The starting design is a 121-residue nanobody (VHH) directed at a NifU family protein from Eubacteriales, of which the sequence here may be a single domain. Every structure and every effect on binding described below is a computational prediction, not a measurement.

Target sequence: MTDKVSAVIERIRPLLQKEGKDLRLVDVNDQGIVLVRLEGDCKKCPVSAATLKLVVENLLTKEIEGINKVIGI

Starting design: QVQLQESGGGLVQAGGSLRLSCAASGRTESILAMGWFRQAPGKEREFVAAILWDNGRTNYADSVKGRFTISRDNAKNTVYLQMNSLKPEDTAVYYCAALAHVDYYRLGAYWGQGTQVTVSS

Residues are numbered sequentially along each chain, not by an antibody scheme.

The nanobody lies across a helical face of the target and the loop beside it. Its framework covers that loop, with F37 against target P46 and V47, F47 against target S48, and W111 against target P46. In CDR2, A50 meets target T51, and L52 rests on target L54, V55 and N58. Polar contacts lie alongside: binder N55 hydrogen-bonds to target N58, while binder D54 and R57 form salt bridges with target K62 and E57, respectively.

L32 in CDR1 touches target L59, and L99 in CDR3 touches target V55. Further along CDR3, L107 leans on target I12 and shares a main-chain hydrogen bond with target R11. Each variant is made from the current lead, initially this design, and compared with it.

## Variant 1: L32F

For binding to the target, L32F is predicted to be harmful. In the starting design, this CDR1 leucine makes a hydrophobic contact with target L59. With phenylalanine, the complex cannot be modelled with confidence, so there are no new contacts to interpret. A rigid aromatic ring may be too bulky for a space that accommodates leucine. The starting design remains the current lead.

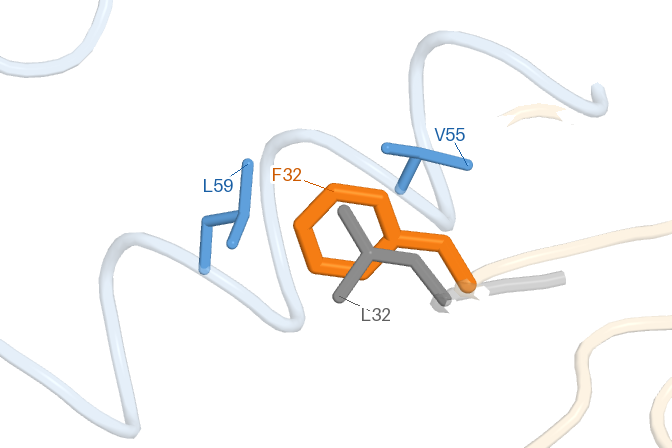
L32F beside target V55 and L59, with the old side chain in gray, the new one in orange and the target's residues in blue. Dashes in these pictures mark polar contacts in a single prediction; only those that persist from model to model count as bonds in the text.

## Variant 2: Y104F

Y104F leaves the nanobody's predicted binding about where it was. The CDR3 tyrosine only grazes target R11, while the phenylalanine variant hydrogen-bonds to R11 through its backbone. That bond does not require a particular side chain, and it brings no evident gain. The tyrosine hydroxyl, the only group removed, appears to contribute little. The substitution is not kept.

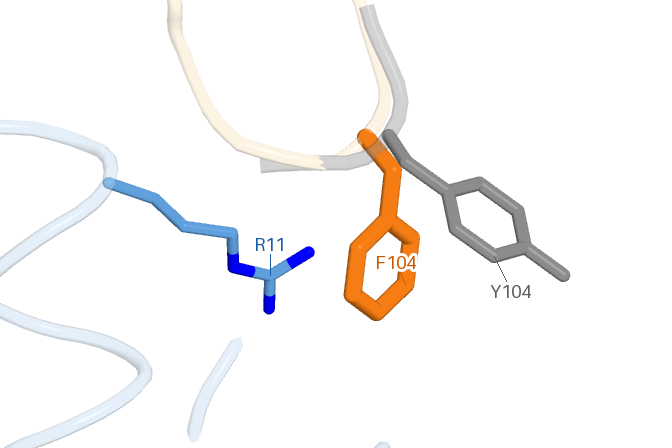
Y104F with target R11.

## Variant 3: L52F + L99I

Next comes L52F + L99I, which is expected to hurt binding. Both leucines touch the same target helix in the current lead: binder L52 covers target L54, V55 and N58, and binder L99 meets target V55. The variant yields no reliable binding arrangement. Phenylalanine adds bulk to a well-used position, and isoleucine moves a branch next to the backbone. Either could upset the fit, and their effects cannot be separated here. Both leucines stay.

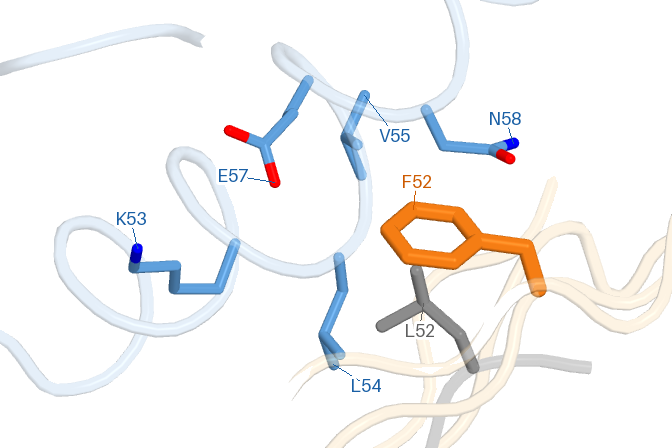
L52F among target K53, L54, V55, E57 and N58.

## Variant 4: G108W

The model estimates that G108W makes little difference to binding. The CDR3 glycine makes only a glancing contact with target L15, whereas tryptophan reaches target K18 and lies against it. There is evidently room for a large side chain, but the added contact alone brings no advantage, perhaps because a ring beside a flexible lysine stays partly exposed to water. The current lead is unchanged.

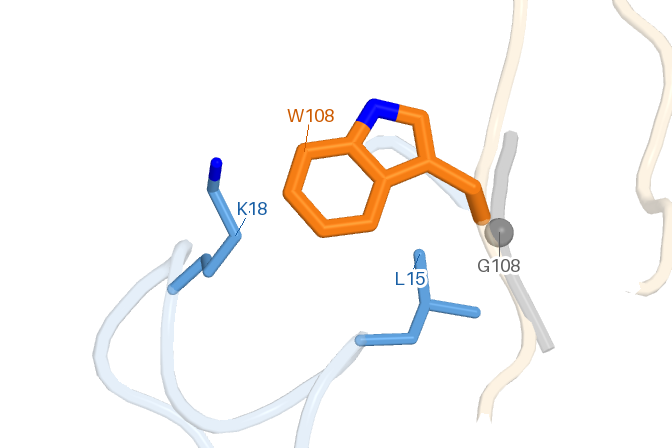
G108W near target L15 and K18.

## Variant 5: L107I

L107I is computed to benefit binding. The leucine has a main-chain hydrogen bond with target R11 and a side-chain contact with target I12. Isoleucine preserves both and also nestles against R11 itself. The two side chains are the same size, so shape is the likely explanation: branching at the beta carbon may fill the space beside R11 more closely and favor the backbone conformation that makes the hydrogen bond. This variant becomes the current lead.

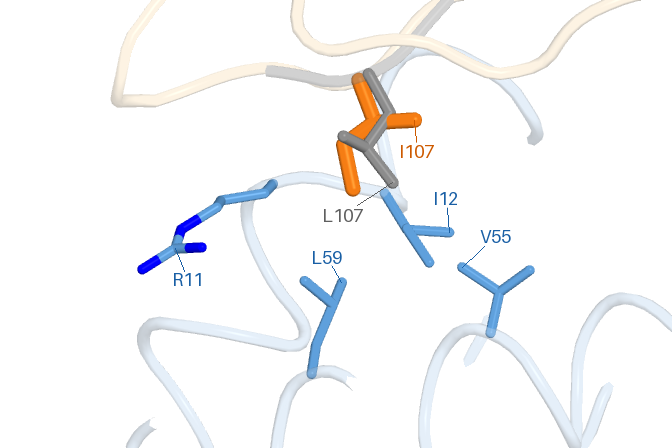
L107I with target R11, I12, V55 and L59.

## Variant 6: H101K

With H101K, the nanobody is predicted to bind less well. The CDR3 histidine lies at the margin of target R11 and L59, and the lysine forms a salt bridge with target E63. That new ion pair does not translate into a better design. Exposed salt bridges often yield little, because both partners give up water and mobility, and a positive charge near target R11 may carry its own cost. H101 is retained.

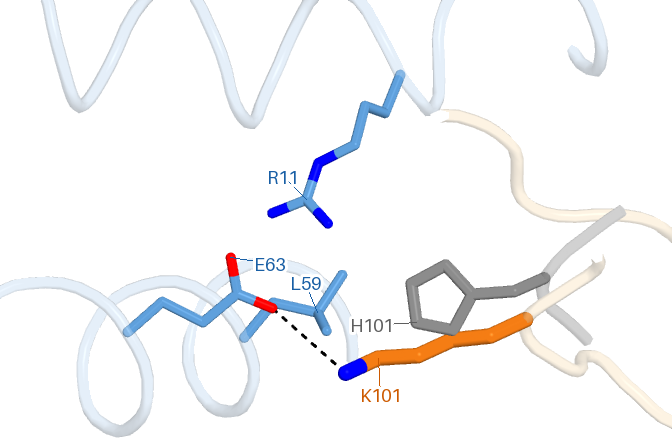
H101K with target R11, L59 and E63.

## Variant 7: Y104P

Consider Y104P, which is predicted to help binding by a large margin. In the current lead, Y104 hydrogen-bonds to target R11 through its backbone. Proline loses that bond and hardly contacts R11, but nearby binder H101 gains a hydrogen bond to the same arginine.

The benefit therefore seems indirect. Proline restricts backbone rotation and may hold CDR3 in a shape that presents its neighbors well, which would also explain why exchanging one aromatic ring for another mattered so little. The current lead now carries Y104P + L107I.

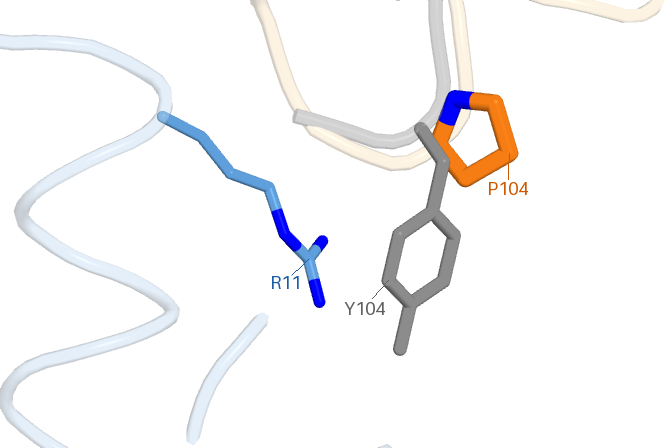
Y104P beside target R11.

## Variant 8: I107L + A109S

By the model's estimate, I107L + A109S sharply diminishes binding. Leucine at binder position 107 keeps the main-chain hydrogen bond with target R11 and the contacts with R11 and I12. Serine, like alanine, sits against target P46, and binder L99 regains a contact with target V55.

The contacts do not explain a loss this large. The variant undoes an earlier favorable substitution and also puts a hydroxyl beside a nonpolar proline ring, so either or both could be responsible. Neither is carried forward.

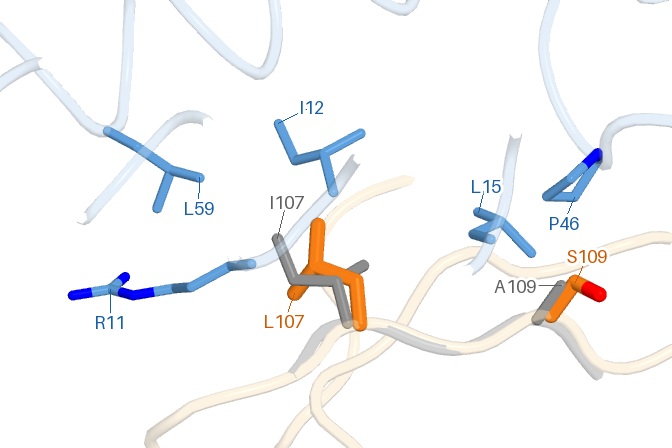
I107L + A109S with target R11, I12, L15, P46 and L59.

## Variant 9: P104T

P104T is predicted to be detrimental to binding. Proline and threonine both make only marginal contact with target R11, so direct interactions do not account for the difference. Threonine lacks the ring that ties proline's side chain back to the main chain. The result supports the inference that this position acts through loop conformation, and that simply having something smaller than tyrosine is not enough. P104 stays.

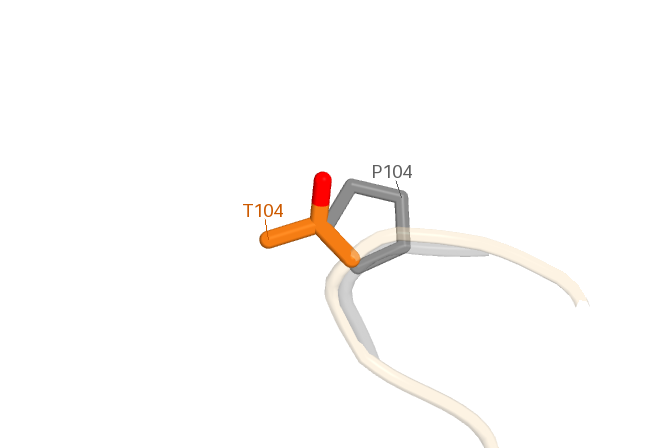
P104T, with no target residue close enough to be drawn.

## Variant 10: G108E + A109G

G108E + A109G gives a nanobody that is expected to bind better. Where glycine only skirted target L15, binder E108 forms a salt bridge with target K18. At position 109, removing the methyl group reduces the contact with target P46, leaving glycine just within reach of P46 and L15. Binder P104 also gains a backbone hydrogen bond to target R11.

Glutamate complements the lysine's charge in a way that tryptophan could not, and glycine may let the loop settle differently. Neither is tested alone, so the credit belongs to the pair. Both join the current lead.

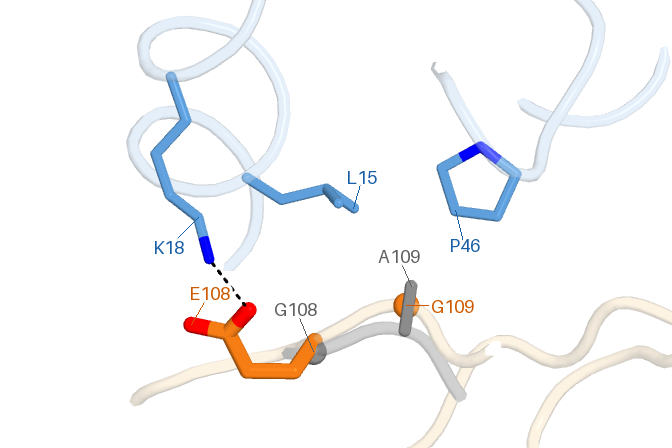
G108E + A109G near target L15, K18 and P46.

## Variant 11: A50M + L99V

Turning to A50M + L99V, the prediction is a severe loss of binding. Binder A50 fits against target T51, and methionine extends that contact to target V47. Binder L99, which in the current lead rests on V47, becomes a valine that only brushes target L15, P46 and V47.

The pair thus adds bulk at one interface position and removes reach at another. Methionine may crowd the surface, valine may leave a gap, or both may happen. The variant is set aside.

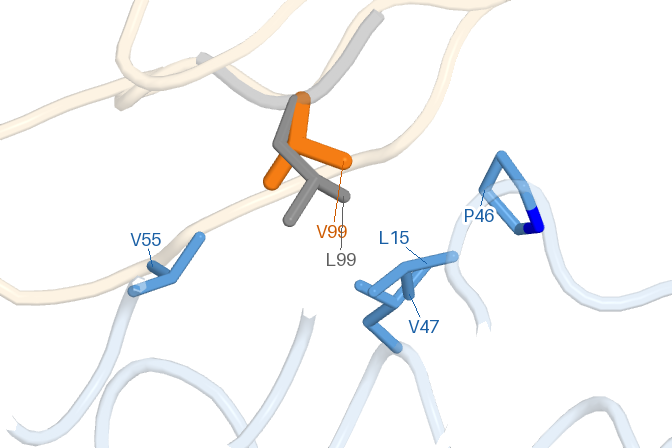
L99V with target L15, P46, V47 and V55.

## Variant 12: Y105R

The model finds essentially no change in binding with Y105R. Tyrosine sits at the fringe of target E10 and R11, and arginine does the same, forming no salt bridge with E10. Tolerance of such a different side chain suggests that this CDR3 position is largely exposed to solvent. The current lead keeps Y105.

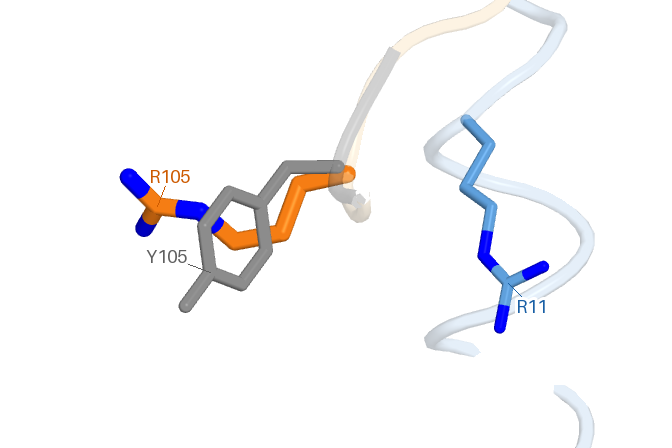
Y105R near target R11.

## Variant 13: I107L

On its own, I107L is computed to be unfavorable for binding. Both side chains contact target R11 and I12, and the main-chain hydrogen bond with R11 persists, so the difference presumably lies in finer fit or backbone preference. Isoleucine has now outperformed leucine in two backgrounds. This reversion probably contributed to the loss with I107L + A109S, though the changed background prevents a firm estimate of serine's share. I107 is kept.

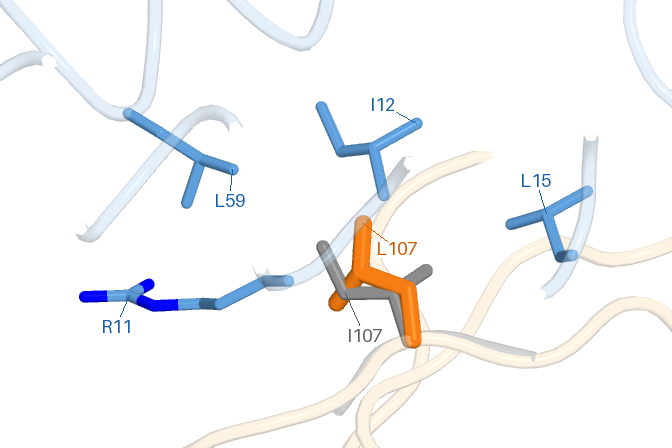
I107L with target R11, I12, L15 and L59.

## Variant 14: N59I + Y105K

With N59I + Y105K, the nanobody is predicted to bind much as before. Binder N59 in CDR2 lies loosely over target S48, A50, T51 and L54, and isoleucine makes firmer contact with T51 and L54. Binder R57 also comes against target L54, but binder L52 loses its contact with target N58. Binder K105, like the tyrosine, stays peripheral to target E10 and R11. CDR2 appears to trade contacts without a net gain, and neither substitution is adopted.

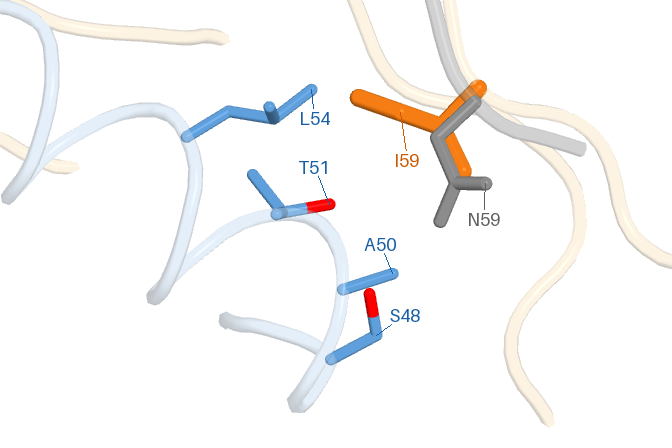
N59I with target S48, A50, T51 and L54.

## Variant 15: Y105F + R106W

Now take Y105F + R106W, which is expected to weaken binding. Binder Y105 is at the edge of target E10 and R11, and phenylalanine retains only the faint contact with R11. Binder R106 also just reaches R11, whereas tryptophan lies against target P14. Meanwhile, the hydrogen bond from binder H101 to R11 disappears.

The new hydrophobic contact may come at the price of shifting CDR3. The tolerance seen so far at position 105 makes R106W the likelier cause, but it is not tested alone. The current lead stands.

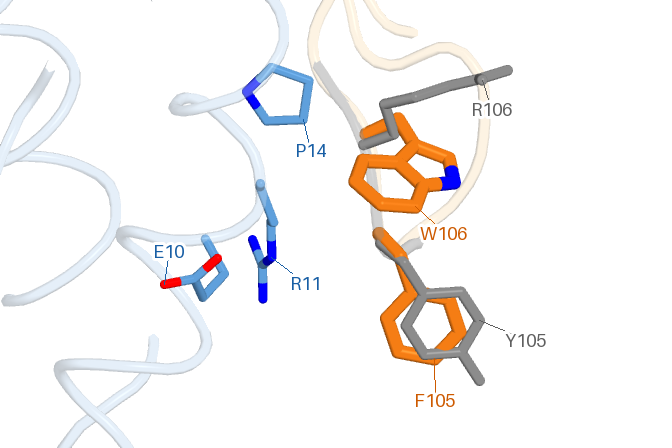
Y105F + R106W with target E10, R11 and P14.

## Variant 16: A97P

The model estimates that A97P has no appreciable effect on binding. Alanine at the base of CDR3 sits against target P46, and proline keeps that contact. Both offer a compact nonpolar surface, and extra backbone restraint may add little where the framework already holds the chain. The substitution is not carried forward.

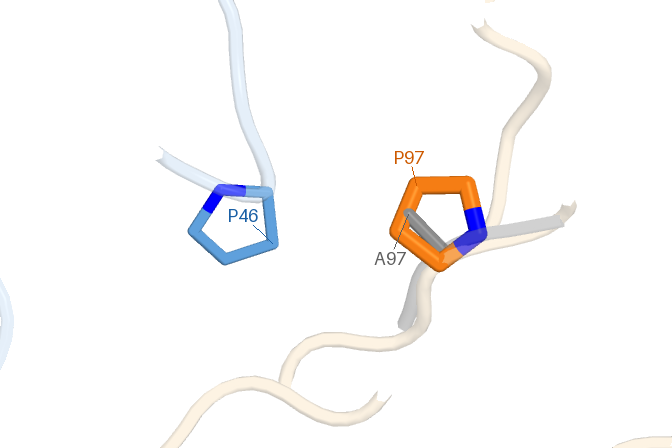
A97P beside target P46.

## The final design

The best design overall is variant 10, which carries Y104P + L107I + G108E + A109G, all in CDR3. It is predicted to bind far better than the starting design, and its interface is modelled with confidence.

Final design: QVQLQESGGGLVQAGGSLRLSCAASGRTESILAMGWFRQAPGKEREFVAAILWDNGRTNYADSVKGRFTISRDNAKNTVYLQMNSLKPEDTAVYYCAALAHVDPYRIEGYWGQGTQVTVSS

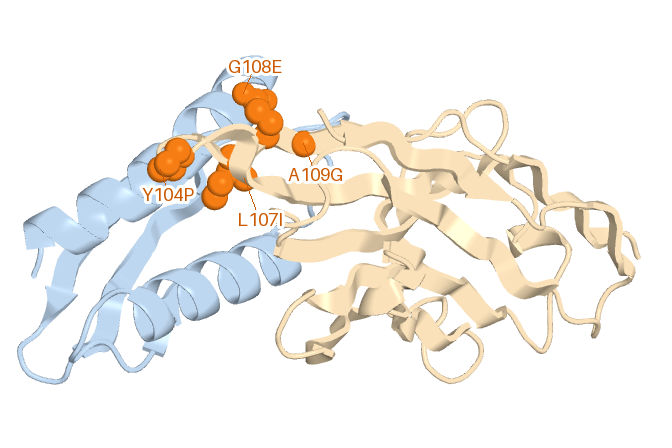
The final complex, with the target in pale blue, the binder in pale orange and the side chains that differ from the start as orange spheres.

## What this target wants

The predictions favor close nonpolar cover over the target's loop. Binder F37, A97 and W111 surround target P46, F37 and L99 meet target V47, and F47 covers target S48. W111 also lies along target K44 and C45 and hydrogen-bonds to the K44 backbone, while binder E44 pairs with target K43.

On the adjoining helix, they favor keeping aliphatic side chains at their present size: binder L32 against target V55 and L59, A50 against target T51, and L52 against target L54, V55 and N58. Binder D54, N55 and R57 supply polar partners for target K62, N58 and E57, though these positions were never varied.

The predicted gains center on CDR3 and the helix bearing target R11, which takes hydrogen bonds from binder H101 and the backbones of P104 and I107. The best-supported choices are proline at 104, probably for loop shape, and isoleucine at 107. An acidic residue at 108 facing target K18 is favored in combination with glycine at 109. Position 105 tolerates a basic side chain, and position 97 accepts proline.

The predictions argue against phenylalanine at binder position 32, lysine at 101, and threonine or leucine in place of P104 and I107, respectively. Enlarging 50, 52 or 106, changing L99 and placing serine at 109 all warrant caution, although each was tried only as part of a pair. Added contacts alone are a poor guide on this surface, since several variants gain one without any predicted benefit.